# Tuning an antibody against a bacterial ATPase

The starting design is an antibody Fv that sits across a helix and the following loop of its target, a bacterial ATPase (possibly a single domain of it).

Target sequence: MNNTELSHLILSDHSRIEAAISTGAAWEVWFQVEFLMLLRAAHLGVAREVPYPPPNQALHLDVLARHNVESYAIEVKVESATNAGNKLLAETRKDIEKIAKYTEPVDARWVVSLAYSDVAKHSLRGFTVQNNGHAIYHESGAIGCMIVTV

Starting design: VH: QVQLQQSGPRLVRPSQTLSLTCAISGDSVSNSDAGWSWIRQSPSRGLEWLGRTVYRGSWYDDYAVSVKSRITVNPDTSRNQFTLQLNSVTPEDTALYYCARSNVGPGSKGVYFDYWGQGTLVTVSS VL: QSALTQPASVSGSPGQSITISCTGTSSQIRALESVSWYQQHPDKAPKVLLYELSKRPSGVSSRFSGSKSGNTASLTISGLQAEDQADYHCSSNFILIGVVFGGGTKLTVL

H: and L: mark the antibody's heavy and light chains, each numbered sequentially. Residues without a prefix belong to the target.

From CDR-H2, H:Tyr60 lies along the helix at His122, Arg125 and Gly126, while H:Arg52 hydrogen-bonds to the Gln130 backbone. From CDR-L3, L:Asn93 bonds to the backbone around the helix's end, and L:Ile95 and L:Leu96 cover a largely hydrophobic patch. This design is the first reference, meaning the best so far.

Every structure and outcome here comes from computation, and none has been measured in a laboratory.

## Round 1: H:Arg56Lys, L:Phe94Tyr, L:Ile95Thr

Problem: What's the verdict on these mutations?

Solution: Unfavourable, with much weaker predicted binding. The variant cannot be placed reliably on the target. In the reference, H:Arg56 rests on Val129, L:Phe94 is peripheral, and L:Ile95 nestles among Ile96, His134, Val148 and Val150. A small, polar threonine may suit that patch poorly, though its effect isn't isolated.

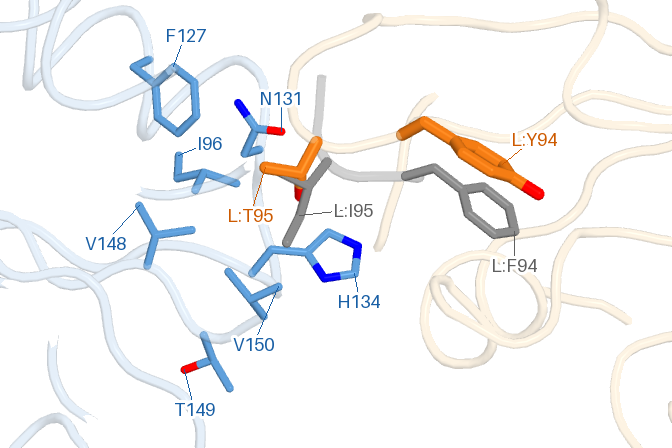
L:Ile95Thr and L:Phe94Tyr near Ile96, His134 and Val148, with old side chains gray, new ones orange and target residues blue. These views use one predicted model apiece and draw its polar contacts as dashes; the text goes by what most predictions agree on, which may be fewer bonds.

## Round 2: L:Asn93Asp, L:Leu96Trp

Problem: The claim is that this variant binds better than the reference. Agree or disagree?

Solution: Disagree; it is predicted to bind worse. L:Asp93 loses the asparagine's hydrogen bonds to the Gln130 and Asn132 backbones. L:Trp96 trades Phe127 for Glu97 and drops a backbone bond to Asn131. Either mutation could be responsible.

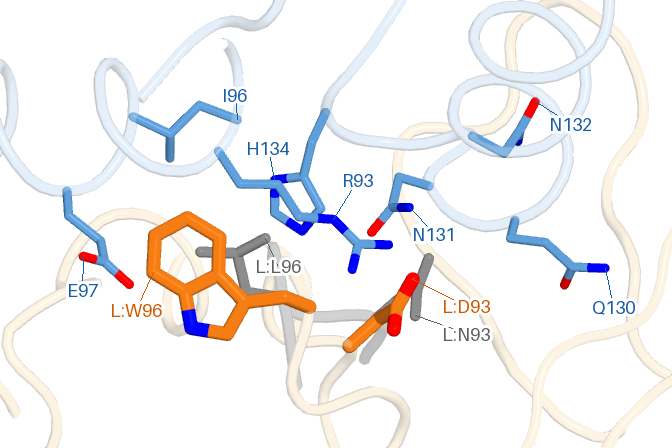
L:Leu96Trp and L:Asn93Asp with Arg93, Glu97, Gln130 and Asn132.

## Round 3: H:Ser58Asp, H:Asp61Ser, H:Ser108Phe

Problem: Which binds more strongly, this variant or the reference?

Solution: Neither; the predictions look equivalent, so the reference stays. Two marginal positions gain hydrogen bonds: H:Asp58 to His122, and the H:Phe108 backbone to Asn132. H:Ser61 loses a backbone bond to Gln130, so gains and losses may cancel.

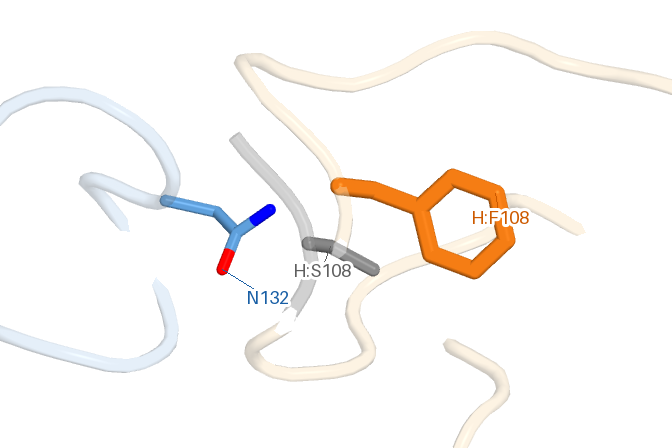
H:Ser108Phe beside Asn132.

## Round 4: L:Arg30Ile

Problem: Can this mutation be regarded as beneficial for engaging the target?

Solution: No, it is predicted to be inconsequential and isn't kept. Isoleucine preserves this CDR-L1 position's contact with Thr149 and adds His134, while hydrogen bonds shuffle elsewhere. The arginine's charge therefore seems dispensable.

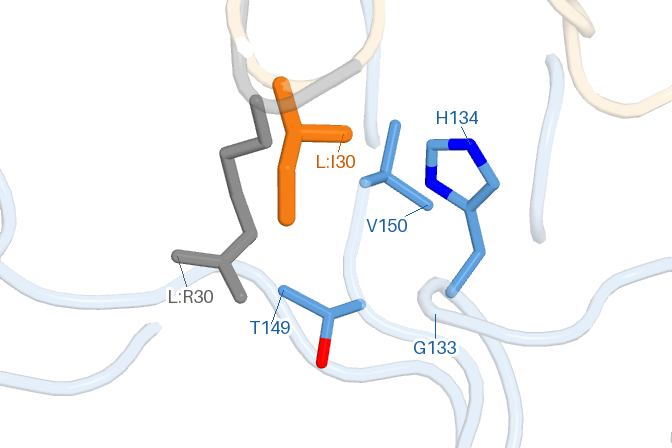
L:Arg30Ile next to His134 and Thr149.

## Round 5: H:Tyr60Asn, L:Arg30His, L:Ala31Leu

Problem: Do these mutations improve binding?

Solution: No, they make predicted binding far worse, and no dependable complex emerges. Asparagine probably cannot replace the broad ring that H:Tyr60 lays against the helix. However, the light-chain mutations, at positions bordering Thr149 and His134, could also contribute.

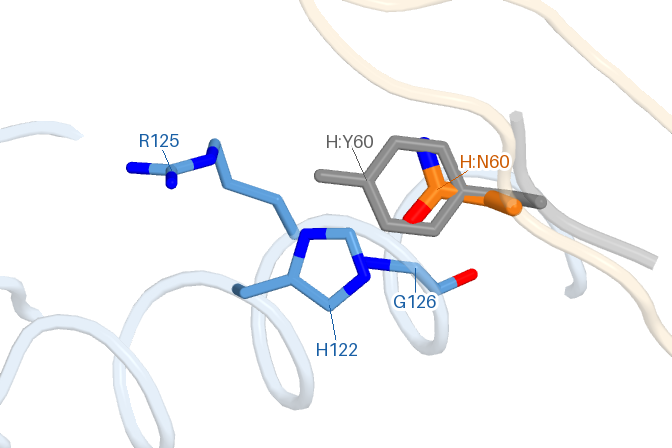
H:Tyr60Asn with His122, Arg125 and Gly126.

## Round 6: H:Tyr60Thr, H:Val104Trp, L:Arg30Gln

Problem: Predict how these mutations affect complex formation.

Solution: It is predicted to be strongly disfavoured, with the antibody's placement uncertain. The ring over Gly126 disappears again, a bulky tryptophan replaces a valine that grazes Asn132, and the arginine against Thr149 goes. Losing the ring is a plausible but unproven cause.

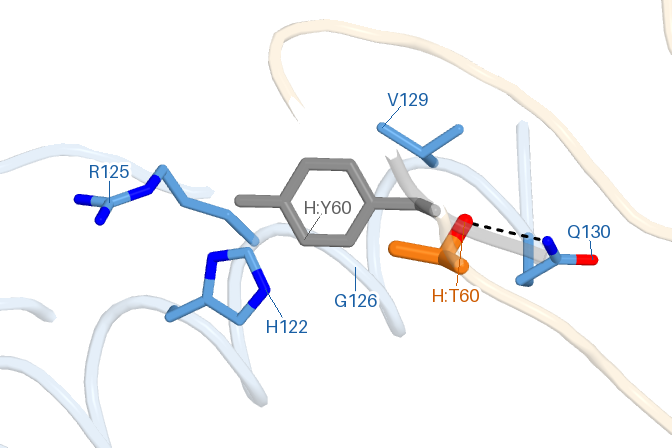
H:Tyr60Thr with His122, Gly126 and Val129.

## Round 7: L:Arg30Ser

Problem: What's the verdict on serine here?

Solution: Unfavourable, with far weaker computed binding. Where arginine leans on Thr149, serine only brushes it, and the bonds from L:Asn93 to Asn132 and L:Leu96 to Asn131 vanish. Since isoleucine is tolerated, the position seems to need enough hydrocarbon to reach the target's strand.

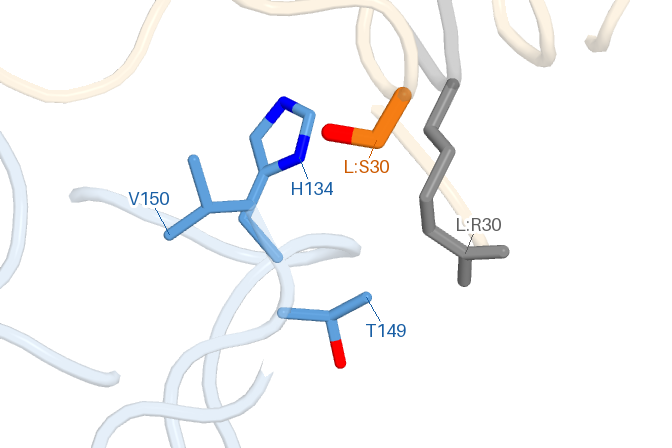
L:Arg30Ser near His134, Thr149 and Val150.

## Round 8: H:Tyr60Asp, L:Asn93Phe

Problem: This pair makes a better binder than the reference. Agree or disagree?

Solution: Disagree; it is expected to bind far worse, and no trustworthy arrangement is found. Aspartate puts a small, charged group where tyrosine covers the helix. Phenylalanine replaces the asparagine bonded to Gln130 and Asn132 with a rigid ring that might crowd the loop. Their effects can't be separated.

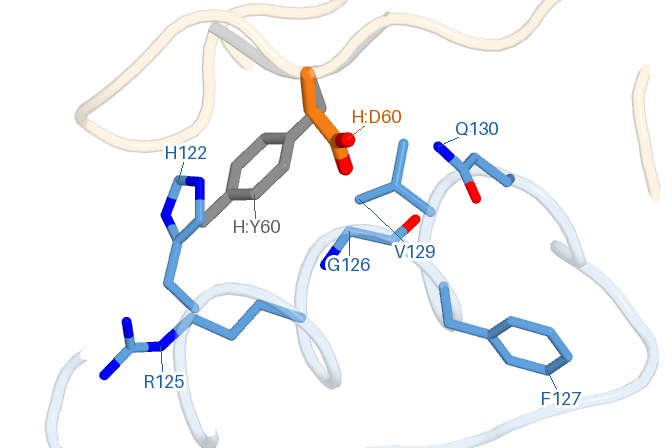
H:Tyr60Asp near His122, Arg125 and Gly126, with the variant overlaid on the reference's pose.

## Round 9: L:Ile95Met

Problem: Rank this mutation against the reference: which binds more strongly?

Solution: The variant is predicted to be stronger and becomes the reference. Methionine keeps His134 and Val148 but exchanges Ile96 and Val150 for Phe127 and Asn131. Its flexible, unbranched chain may fit the patch more comfortably.

Nearby hydrogen bonds shift too. H:Arg52 and the H:Tyr60 backbone gain bonds to Gln130 as H:Asp61 loses its own, and L:Asn93 swaps Asn132 and His134 for Asn131.

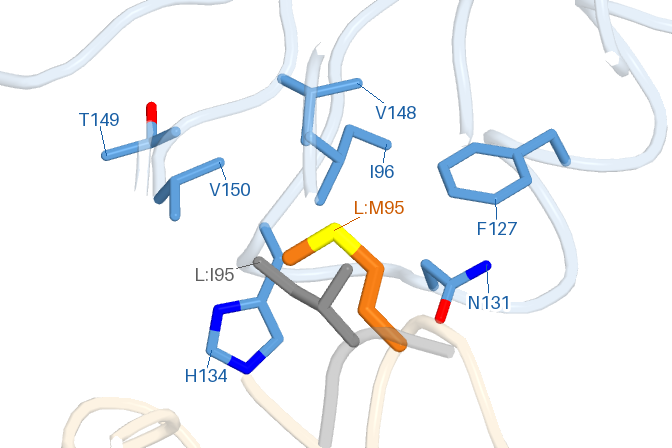
L:Ile95Met among Phe127, Asn131, His134 and Val148.

## Round 10: H:Tyr60His, H:Val104Trp, L:Leu96Phe

Problem: Can these mutations be considered beneficial?

Solution: No, they are predicted to be highly detrimental. H:His60 still lies on the helix but loses the backbone bond to Gln130, and H:Arg52 loses its new bond there. H:Trp104 contacts Asn132 more fully, and L:Phe96 trades Glu97 for Phe127. A looser hold on Gln130 may matter, but the contacts don't explain so large a drop.

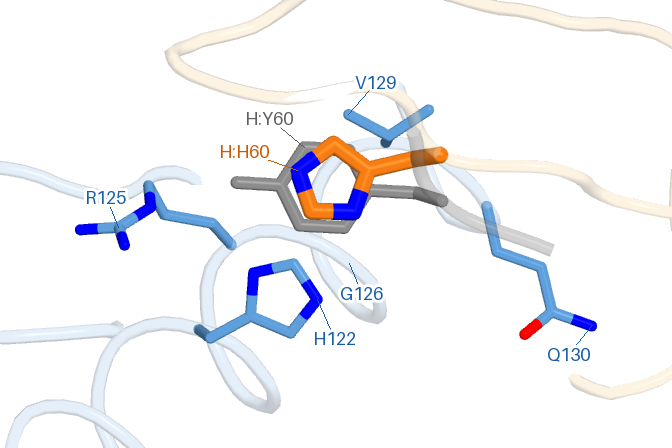
H:Tyr60His with His122, Val129 and Gln130.

## Round 11: H:Arg52Leu

Problem: Does leucine here improve binding?

Solution: No, it makes modelled binding much worse. Leucine still touches Gln130 but cannot donate arginine's hydrogen bonds to that residue's backbone and side chain. The H:Tyr60 bond to Gln130 also goes. This lone mutation suggests that the helix's end needs a polar partner.

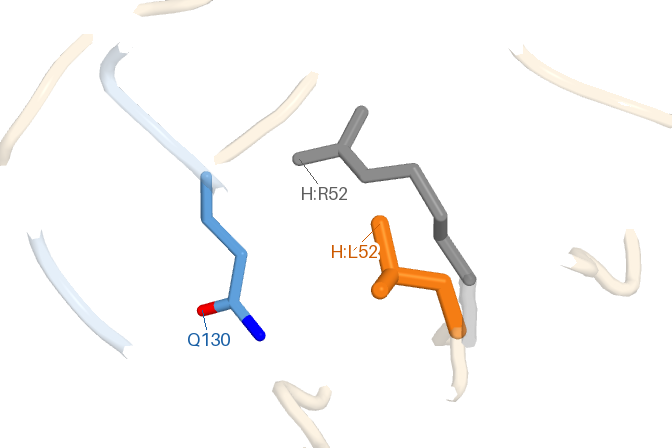
H:Arg52Leu beside Gln130.

## Round 12: L:Val35Ile, L:Met95Ile, L:Leu96Tyr

Problem: What do you predict for complex formation?

Solution: It is predicted to be heavily disfavoured, and the antibody finds no convincing position. L:Met95Ile undoes round 9, yet the starting design docks with that isoleucine, so the other mutations probably contribute. Tyrosine may be too large for leucine's place against Arg93, Ile96 and Glu97. L:Val35 has no consistent target contact, so any effect there is likely indirect.

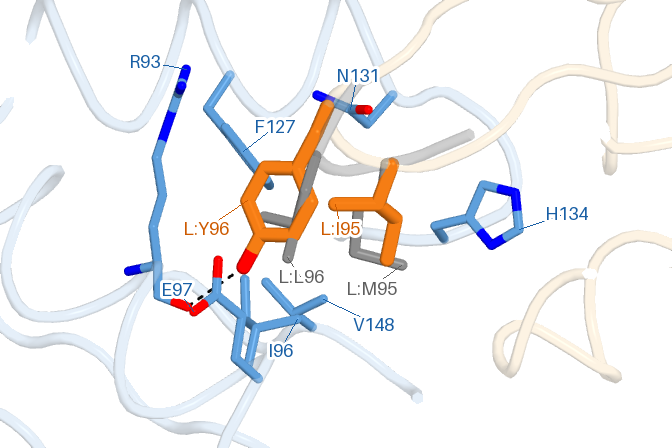
L:Met95Ile and L:Leu96Tyr with Arg93, Ile96, Phe127 and His134.

## Round 13: L:Arg30His, L:Met95Ile

Problem: What's the verdict on this pair?

Solution: Unfavourable; predicted binding is much weaker. L:His30 leaves Thr149 and Val150 for His134 and a bond to the Gly133 backbone, while L:Ile95 exchanges Asn131 for Ile96. Reversing round 9 presumably explains part of the drop, and releasing Thr149 may add to it.

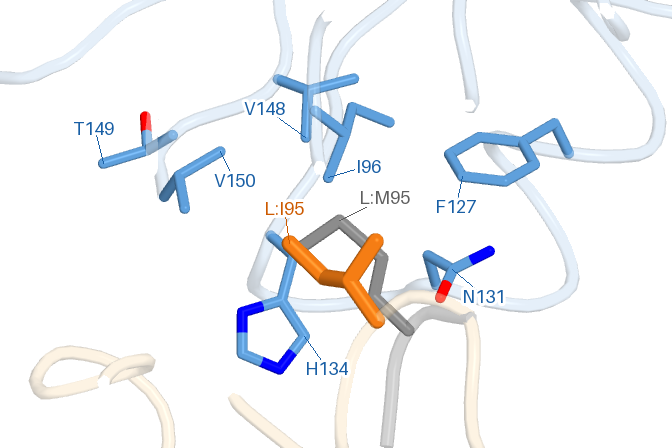
L:Met95Ile among Ile96, Phe127, Asn131 and Val148.

## Round 14: H:Tyr60Thr, L:Met95Ser

Problem: This variant outperforms the reference. Agree or disagree?

Solution: Disagree; computed binding is far worse, with no reliable docking geometry. Small, polar side chains replace both the ring on the helix and the methionine against Phe127 and Val148. Both sites probably lose buried surface, though their shares are unknown.

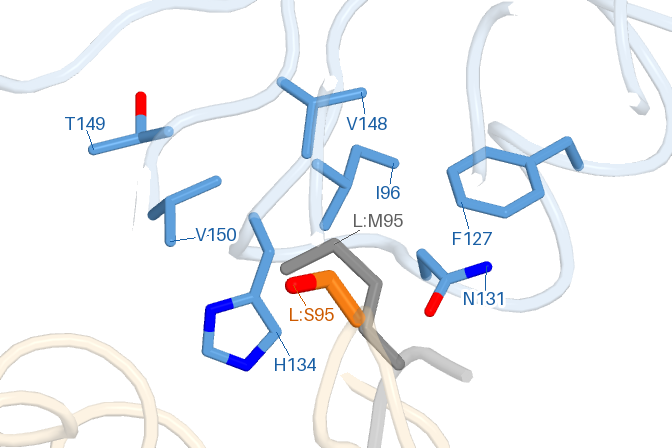
L:Met95Ser near Phe127, His134 and Val148.

## Round 15: H:Val104Ser, L:Ile29Arg, L:Asn93Leu

Problem: Which is the stronger binder, this variant or the reference?

Solution: The variant appears stronger in the prediction, and all three mutations carry forward. L:Leu93 gives up hydrogen bonds to Gln130 and Asn131 to settle against Asn131 and His134, suggesting that a snug nonpolar fit can replace them.

H:Ser104 stays peripheral, although the neighbouring H:Asn103 gains a backbone bond to Asn132 as H:Ser108 loses one. L:Arg29 newly reaches Arg109, bringing like charges together. No single mutation can claim the gain.

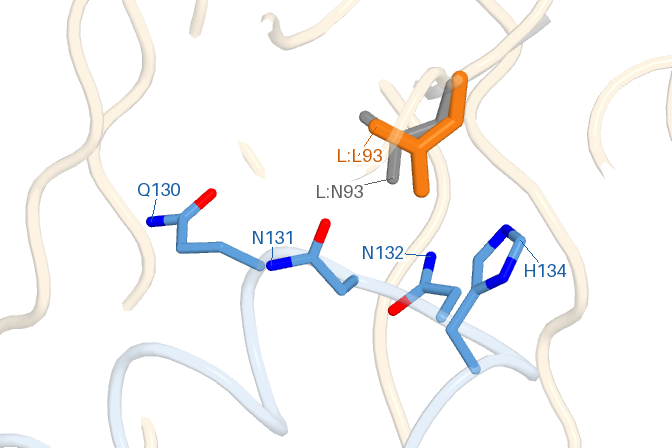
L:Asn93Leu with Gln130, Asn131, Asn132 and His134.

## Round 16: H:Val54Ile, L:Met95Leu

Problem: Can this pair be regarded as beneficial?

Solution: Yes, it is predicted to be beneficial, and the variant becomes the reference. The larger H:Ile54 keeps Val129 and extends to Gln130. L:Leu95 retains Phe127, His134, Val148 and Val150 and adds Asn131. Meanwhile, H:Arg52 trades a bond to Val129 for one to Asn132, and L:Arg29 parts from Arg109. Closer packing and less repulsion may both help, but neither mutation is tested alone.

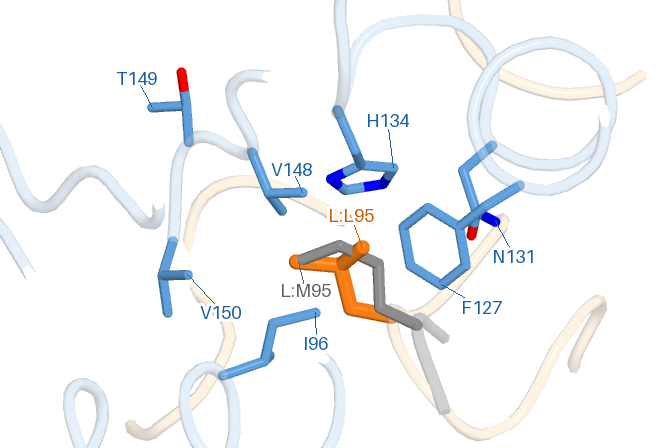
L:Met95Leu among Phe127, Asn131, His134, Val148 and Val150.

## Round 17: H:Asn103Ser

Problem: Does this mutation improve binding?

Solution: No, it is predicted to be roughly neutral, so the reference stands. H:Ser103 only skims Asn132, losing its backbone bond there, and a backbone-to-backbone bond between H:Gly110 and Asn132 also disappears. These particular bonds seem to contribute little.

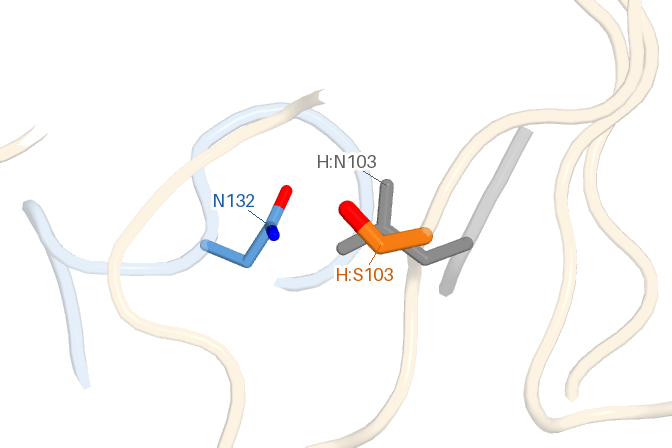
H:Asn103Ser beside Asn132.

## The resulting design

The best design is the round 16 variant, carrying H:Val54Ile, H:Val104Ser, L:Ile29Arg, L:Asn93Leu and L:Ile95Leu. It is predicted to bind far better than the start, with a confidently modelled interface.

Final design: VH: QVQLQQSGPRLVRPSQTLSLTCAISGDSVSNSDAGWSWIRQSPSRGLEWLGRTIYRGSWYDDYAVSVKSRITVNPDTSRNQFTLQLNSVTPEDTALYYCARSNSGPGSKGVYFDYWGQGTLVTVSS VL: QSALTQPASVSGSPGQSITISCTGTSSQRRALESVSWYQQHPDKAPKVLLYELSKRPSGVSSRFSGSKSGNTASLTISGLQAEDQADYHCSSLFLLIGVVFGGGTKLTVL

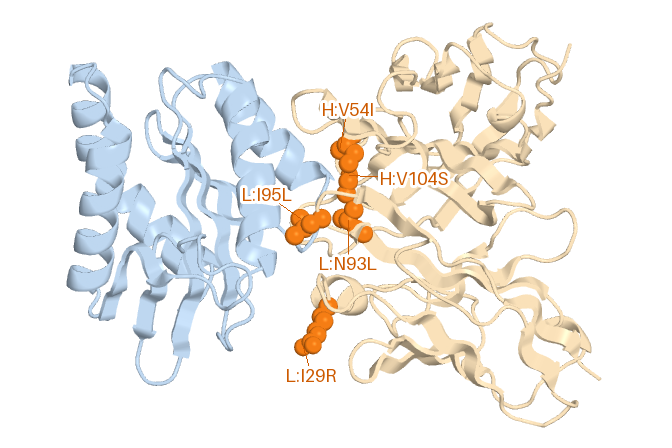
The whole final complex, with the target pale blue, the antibody pale orange and side chains that differ from the start as orange spheres.

## What this target wants

Along the helix, the predictions favour a long hydrogen-bond donor facing Gln130, supplied by H:Arg52, and the broad ring of H:Tyr60 over His122, Arg125 and Gly126. Every variant lacking that tyrosine fares far worse, although each carries other mutations. H:Ile54 adds nonpolar contact at Val129 and Gln130.

Around Phe127, His134 and Val148, they favour medium-sized, nonaromatic hydrophobic side chains. Methionine beats isoleucine at L:95 in a direct comparison, and the best design has leucine at L:93, L:95 and L:96. At L:30, reaching Thr149 seems to matter more than charge, with arginine and isoleucine both serving.

The predictions argue against leucine at H:52 and serine at L:30. On the less certain evidence of combined mutations, they also discourage small polar residues at H:60 or L:95 and aromatic rings at L:96. Extra backbone hydrogen bonds from CDR-H3 to Asn132 appear to offer little compared with holding Gln130 and fitting the hydrophobic patch.